# Substitutions in a minibinder against an ArsR-type protein

The target was a bacterial HTH arsR-type domain-containing protein.

Target sequence: MPKQSAPLIRVFQALADPTRLAVVERLRDGPVATTELAAPFKMALPSFLQHLDVLRACGLITSSKRGRVRTYELSPEPLKAAEDWMATQRTLWQRRLDQLDNFLNELKEQSE

Starting binder: SGKSVFEQVAELVLSNEPFTPEQVEYWKRNPTKEDLKNLYKLRRFIKRHISFLDEGLGGYIKSLLQ

A model of the two together, with the target as the first chain:
Amino acid sequence: MPKQSAPLIRVFQALADPTRLAVVERLRDGPVATTELAAPFKMALPSFLQHLDVLRACGLITSSKRGRVRTYELSPEPLKAAEDWMATQRTLWQRRLDQLDNFLNELKEQSE
Amino acid sequence: SGKSVFEQVAELVLSNEPFTPEQVEYWKRNPTKEDLKNLYKLRRFIKRHISFLDEGLGGYIKSLLQ
Repeated sequence: MPKQSAPLIRVFQALADPTRLAVVERLRDGPVATTELAAPFKMALPSFLQHLDVLRACGLITSSKRGRVRTYELSPEPLKAAEDWMATQRTLWQRRLDQLDNFLNELKEQSE
Repeated sequence: SGKSVFEQVAELVLSNEPFTPEQVEYWKRNPTKEDLKNLYKLRRFIKRHISFLDEGLGGYIKSLLQ
């Protein structure tokens, strides 16, 4: 699988975890150094870093290093792709509902 | 036996295929009580999917992009 076209399933899997959702939410406010990002979580650093690896592998976050400090930041493109897919699904389900409701309303009107 | 009114309607609704006026008039004539019950079950099923997309992970992802 090309890196820039990571499957949407992997993005959704990455987001289906309270720790990883909290990390993404924190990075929404801008880049954060590793130690600051880890601080709110009650887990060993190696376990926390595994969560960051999952997010990085699907492209949701990137990192850069300046001196001894590694900083992470949010990459919005995979989130946008996930949102676009969900918006498409929402549109399809809304069309299904609208057509069914039109028919049910016609049934109700003829029985009145 | 052939497909019920429910089965015919559900097939087209779930495939996002439009109804023709002829189909609608045919289905309106003789839906059974079981057809109506199942059509309302289908409606609830569709609404739960929309609610998940609007209020669940979909809504959360949208808020992250704002």

All structures and binding effects described here were predicted by computation, not measured.

(1) Changing the binder's Glu17 to Gln left predicted binding about the same. Both loop residues made a backbone hydrogen bond with target Gln99, which apparently did not need a negative charge. The starting sequence remained the working design.

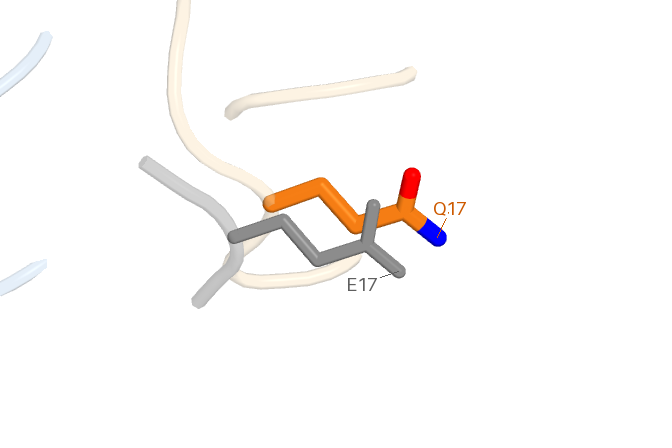
Glu17 to Gln, with the old side chain gray and the new one orange; target residues, blue in close-ups, were too distant to draw. These views use one predicted model apiece and draw its polar contacts as dashes; the text counts only contacts that most of the models share.

(2) Once Glu17 to Ile and Leu64 to Gln were in the binder, predicted affinity was higher. Ile17 kept the backbone bond to target Gln99. Leu64, in the fourth helix, had touched target Val24, Glu25, Arg28 and Leu79, whereas Gln64 had no lasting partner. Nearby, binder Tyr60 reached target Met86, suggesting that the helix had settled differently. Both substitutions entered the working design.

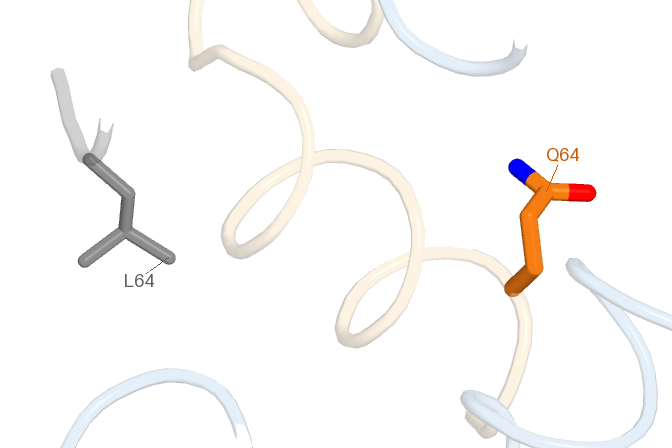
Leu64 to Gln, with the old binder laid onto the new pose.

(3) With Gln66 to Glu, the binder's modelled hold on the target was essentially unchanged. Neither version of this last residue steadily engaged the target, so the new charge had no obvious partner. Gln66 stayed.

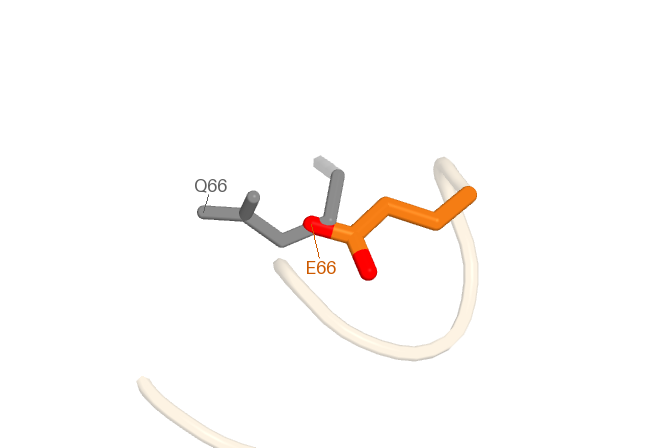
Gln66 to Glu, with no target residue near enough to draw.

(4) Pro18 to His with Tyr40 to Met was predicted to be affinity-neutral. Binder loop position 18 only grazed target Gln99 either way. In the third helix, Met40 made less contact with target Leu104 than the tyrosine had, at little apparent cost. Neither substitution was kept.

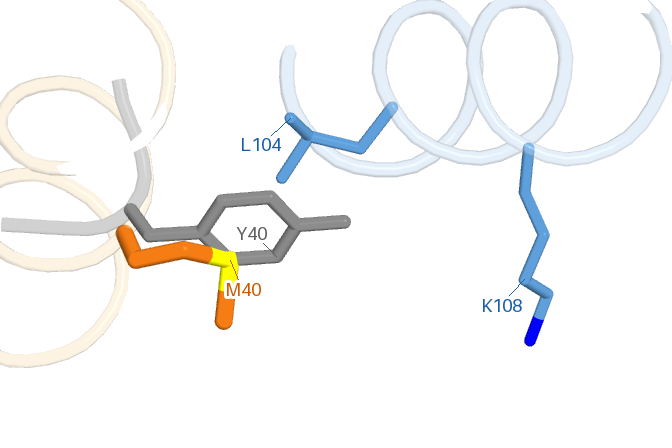
Tyr40 to Met beside target Leu104 and Lys108.

(5) The mutant combining Arg43 to Tyr and Ile61 to Asp was modelled as a far weaker binder and was dropped. Tyr43 touched more target leucines but replaced the salt bridge to target Asp101 with a hydrogen bond. Asp61 lost the isoleucine's contacts with target Phe12, Leu15 and Leu21, an oily patch ill suited to a carboxylate. Either change could have caused the decline.

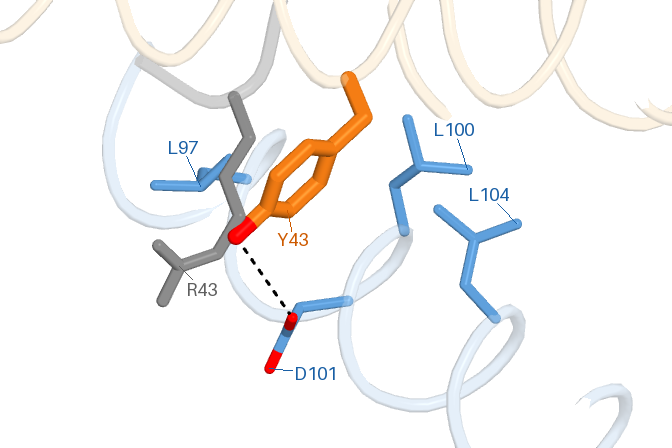
Arg43 to Tyr among target Leu97, Leu100, Asp101 and Leu104.

(6) Asp54 to Tyr, in the binder's third helix, weakened predicted binding. The ring still lay against target Arg90 but could not reproduce the aspartate's salt bridge. That charge pairing probably mattered more than contact alone, and Asp54 was retained.

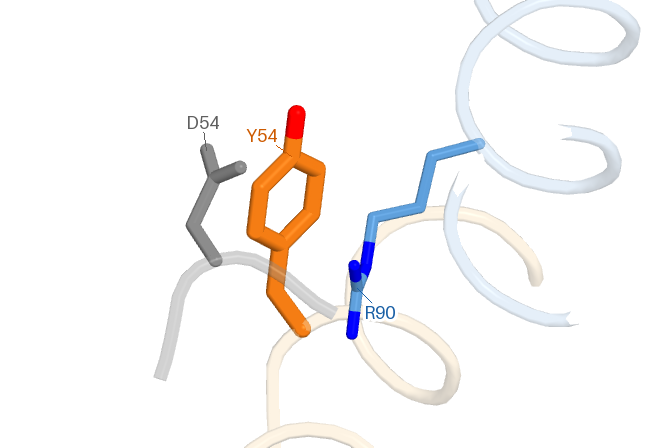
Asp54 to Tyr next to target Arg90.

(7) With Ile50 to Glu and Tyr60 to Asp, computed binding deteriorated sharply relative to the working design. Binder Ile50 had rested against target Arg90, Trp93 and Leu97, and binder Tyr60 against target Trp85 and Met86. Neither acid held a steady contact, plausibly because charged groups prefer water to these largely nonpolar surfaces. Both were discarded.

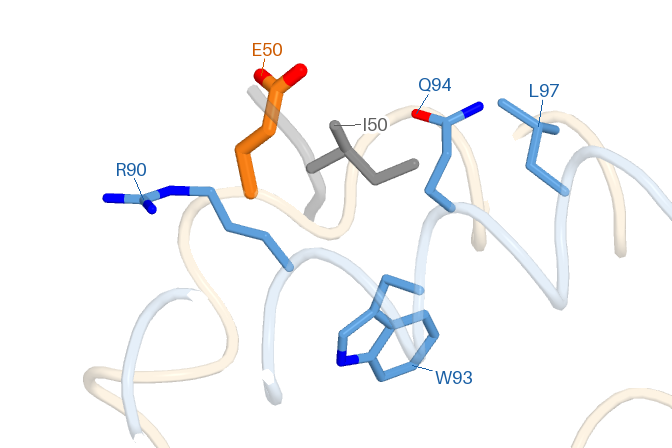
Ile50 to Glu with target Arg90, Trp93, Gln94 and Leu97.

(8) After Phe19 to Leu and Phe45 to Ile, expected affinity was about the same. In its loop, binder Leu19 preserved the backbone bond to target Gln99 and the contact with target Phe103. Binder Ile45 lost touch with target Trp93, which other third-helix residues still covered. The two rings seemed dispensable, but the substitutions were not adopted.

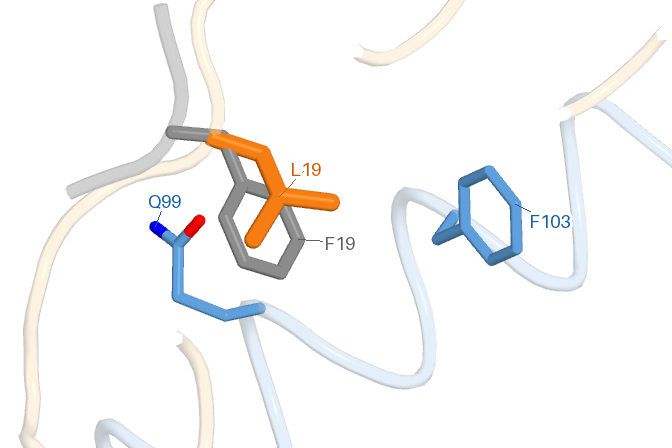
Phe19 to Leu near target Gln99 and Phe103.

(9) In the mutant carrying Ile50 to Tyr and Asp54 to Gln, the binder's predicted hold was weaker. Tyr50 met target Gln94 instead of Arg90, Trp93 and Leu97, while neutral Gln54 gave up the salt bridge to target Arg90. This fitted the earlier result at position 54, although the displaced packing may also have contributed. Neither change was kept.

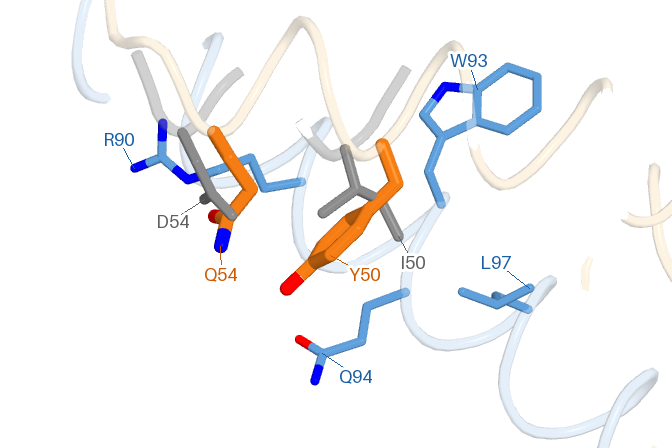
Ile50 to Tyr and Asp54 to Gln with target Arg90, Trp93, Gln94 and Leu97.

(10) Leu53 to Pro greatly reduced computed affinity and was rejected. Late in the binder's third helix, the leucine had nestled among target Met86, Gln89, Arg90 and Trp93, and proline kept none of those contacts. Lacking a backbone amide hydrogen, it may also have distorted the helix.

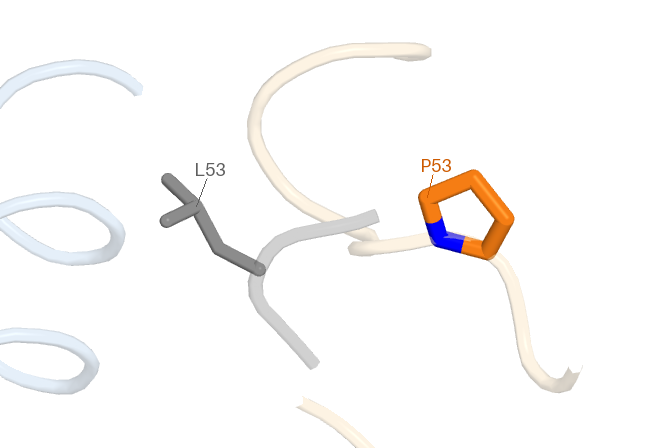
Leu53 to Pro, with the old binder superimposed on the new pose.

(11) Leu53 to Lys with Leu57 to Met gave a much weaker binder in the model. Lys53 made no stable contact, and Met57 retained only target Met86, losing Phe12, Leu79, Ala82 and Glu83. The salt bridge from binder Asp54 to target Arg90 also disappeared. Lost hydrophobic packing was a likely cause, though the two effects could not be separated. Both leucines stayed.

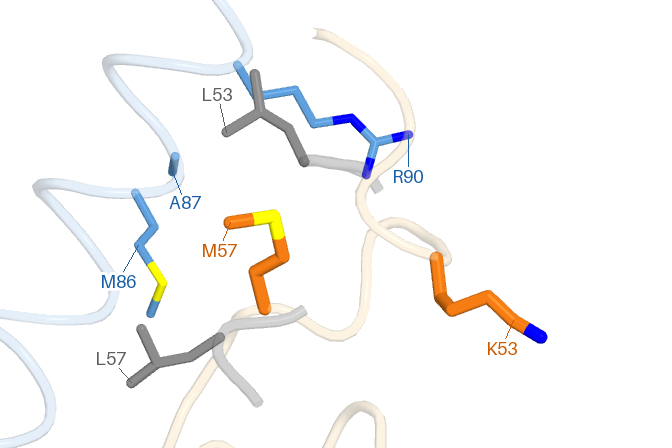
Leu53 to Lys and Leu57 to Met near target Met86, Ala87 and Arg90, with the old binder overlaid on the new pose.

(12) Asn16 to Met and Tyr40 to Trp together weakened predicted binding severely and were set aside. Binder loop residue 16 lost its contact with target Leu92, while Trp40 still met target Leu104. In the first helix, binder Val9 lost target Phe103, and binder Val13 lost target Arg96 and Leu100. Either substitution might have unsettled that helix.

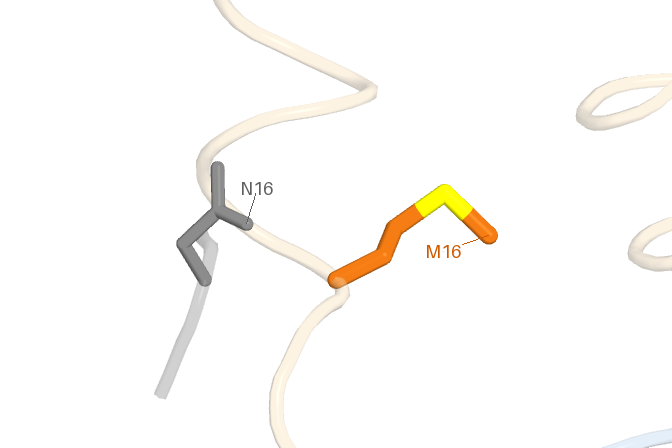
Asn16 to Met, with the old binder laid onto the new pose.

(13) With Ile17 to Val, modelled binding remained level with the working design. The backbone bond to target Gln99 survived the shorter side chain, and the binder kept Ile17.

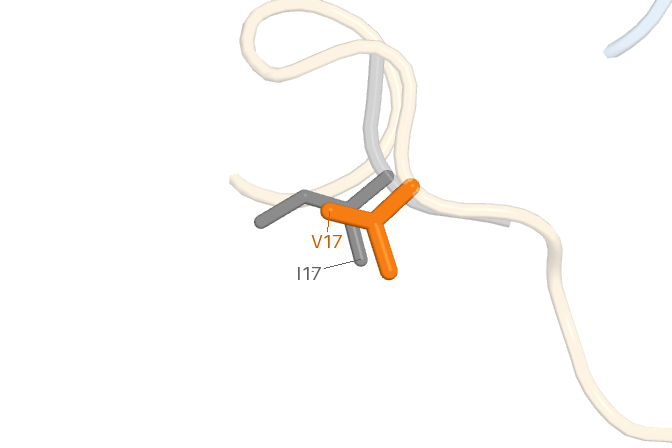
Ile17 to Val, with no target residue within drawing distance.

(14) Once Ile17 to Glu restored the binder's original residue, predicted affinity was practically unchanged, as was the backbone bond to target Gln99. This mutant differed from the start only by Leu64 to Gln, pointing to that substitution as the source of the second mutant's gain. The working design retained Ile17.

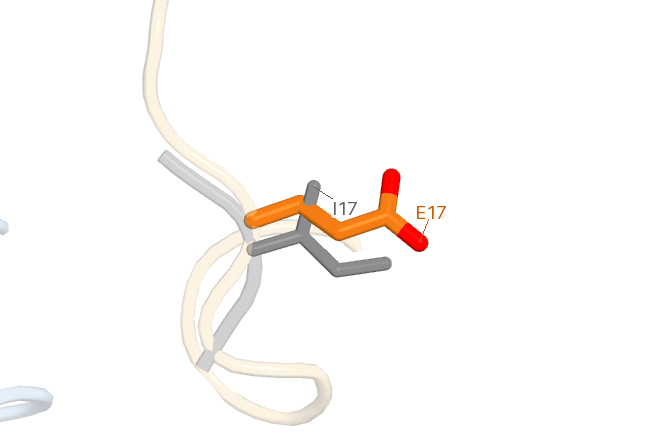
Ile17 to Glu, with no target residue close enough to show.

(15) With Phe52 to Ile, the binder's computed grip was much the same. Although this third-helix position adjoined binder Leu53, neither side chain consistently reached the target. The substitution was not carried forward.

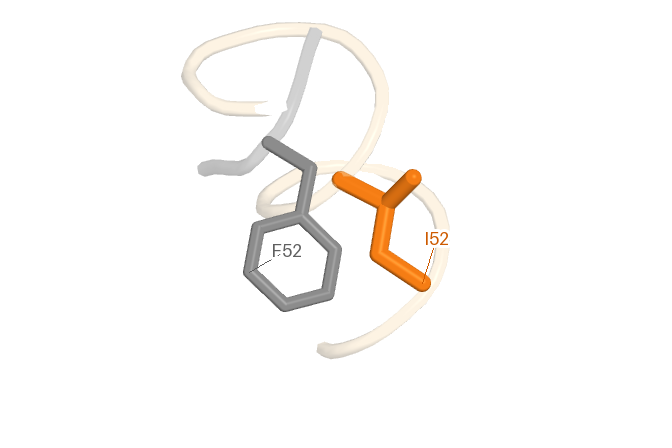
Phe52 to Ile, with the target too distant to draw.

(16) Asn16 to Trp with Ile46 to Tyr was predicted to cut affinity heavily. Binder Trp16 touched target Trp93 in place of Leu92, and binder Tyr46 added target Leu100 to its contacts with Trp93, Arg96 and Leu97. However, the pose shifted, and binder Phe19 lost its backbone bond to target Gln99. The added bulk may have pushed the binder out of place, and both changes were dropped.

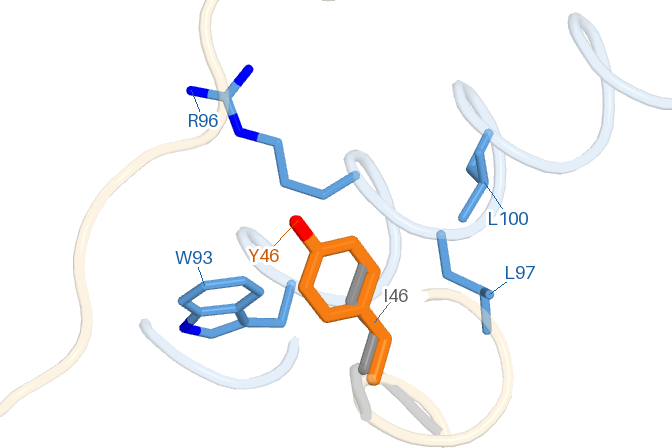
Ile46 to Tyr among target Trp93, Arg96, Leu97 and Leu100.

(17) The Leu65 to Tyr mutant was modelled as a stronger binder. At the end of the fourth helix, leucine had touched only target Ala16, whereas tyrosine also reached target Phe12. Binder Tyr60 gained contact with that same ring, suggesting a small, favorable aromatic cluster. Tyr65 joined the working design.

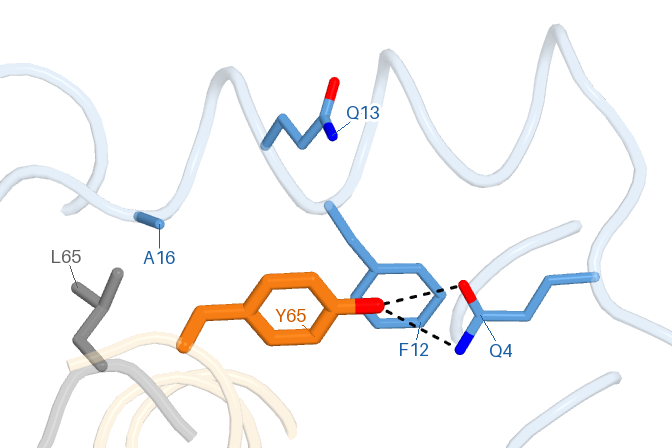
Leu65 to Tyr with target Gln4, Phe12, Gln13 and Ala16, the old binder overlaid on the new pose.

(18) Val24 to Leu, in the binder's second helix, left predicted binding roughly as it was. Both residues leaned against target Phe103, and the extra carbon found no new partner. The valine stayed.

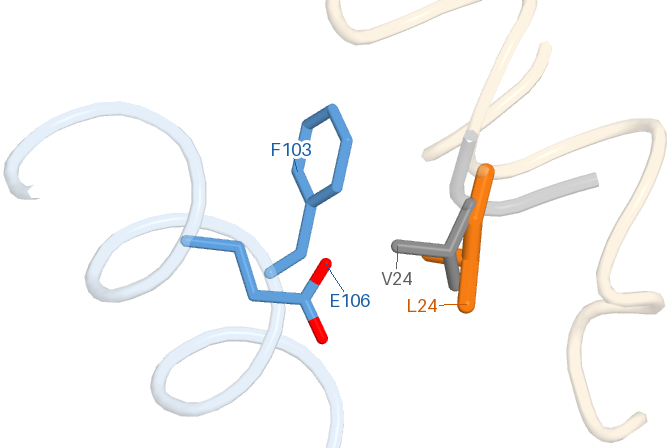
Val24 to Leu beside target Phe103 and Glu106.

The best design overall carried Glu17 to Ile, Leu64 to Gln and Leu65 to Tyr. It was predicted to bind better than the start, with a confidently modelled interface.

Final binder: SGKSVFEQVAELVLSNIPFTPEQVEYWKRNPTKEDLKNLYKLRRFIKRHISFLDEGLGGYIKSQYQ

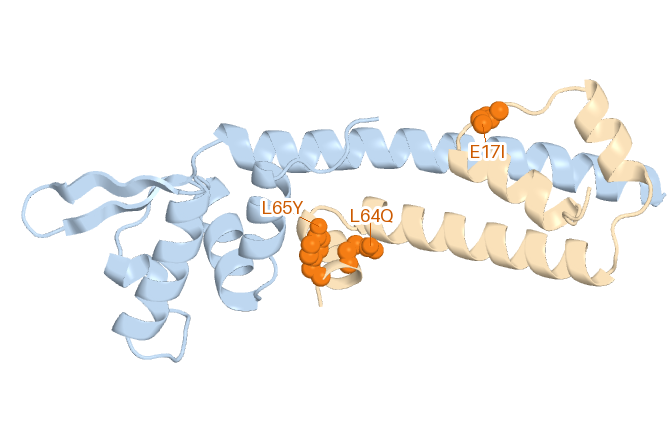
The final complex, with the target pale blue, the binder pale orange and the side chains that differ from the start as orange spheres.

Against this target, the predictions favored an extended hydrophobic face supported by salt bridges. Binder Ile46, Ile50 and Leu53 supplied aliphatic side chains around target Trp93. Binder Leu57, Tyr60, Ile61 and Tyr65 gathered around target Phe12, with an aromatic preferred to leucine at 65 and polar glutamine preferred at 64. Binder Val9, Phe19, Val24 and Trp27 covered target Phe103. An acid at binder position 54, facing target Arg90, was the best-supported charge pairing; binder Arg43 and Lys28 also paired with target Asp101 and Glu106, respectively, but were never tested alone.

The predictions argued against proline at binder position 53 and against removing the charge at 54. Charges at 50, 53, 60 or 61 and larger residues at 16 or 46 also looked unfavorable, although that evidence came only from double mutants. Binder positions 17, 52 and 66 tolerated the substitutions tried.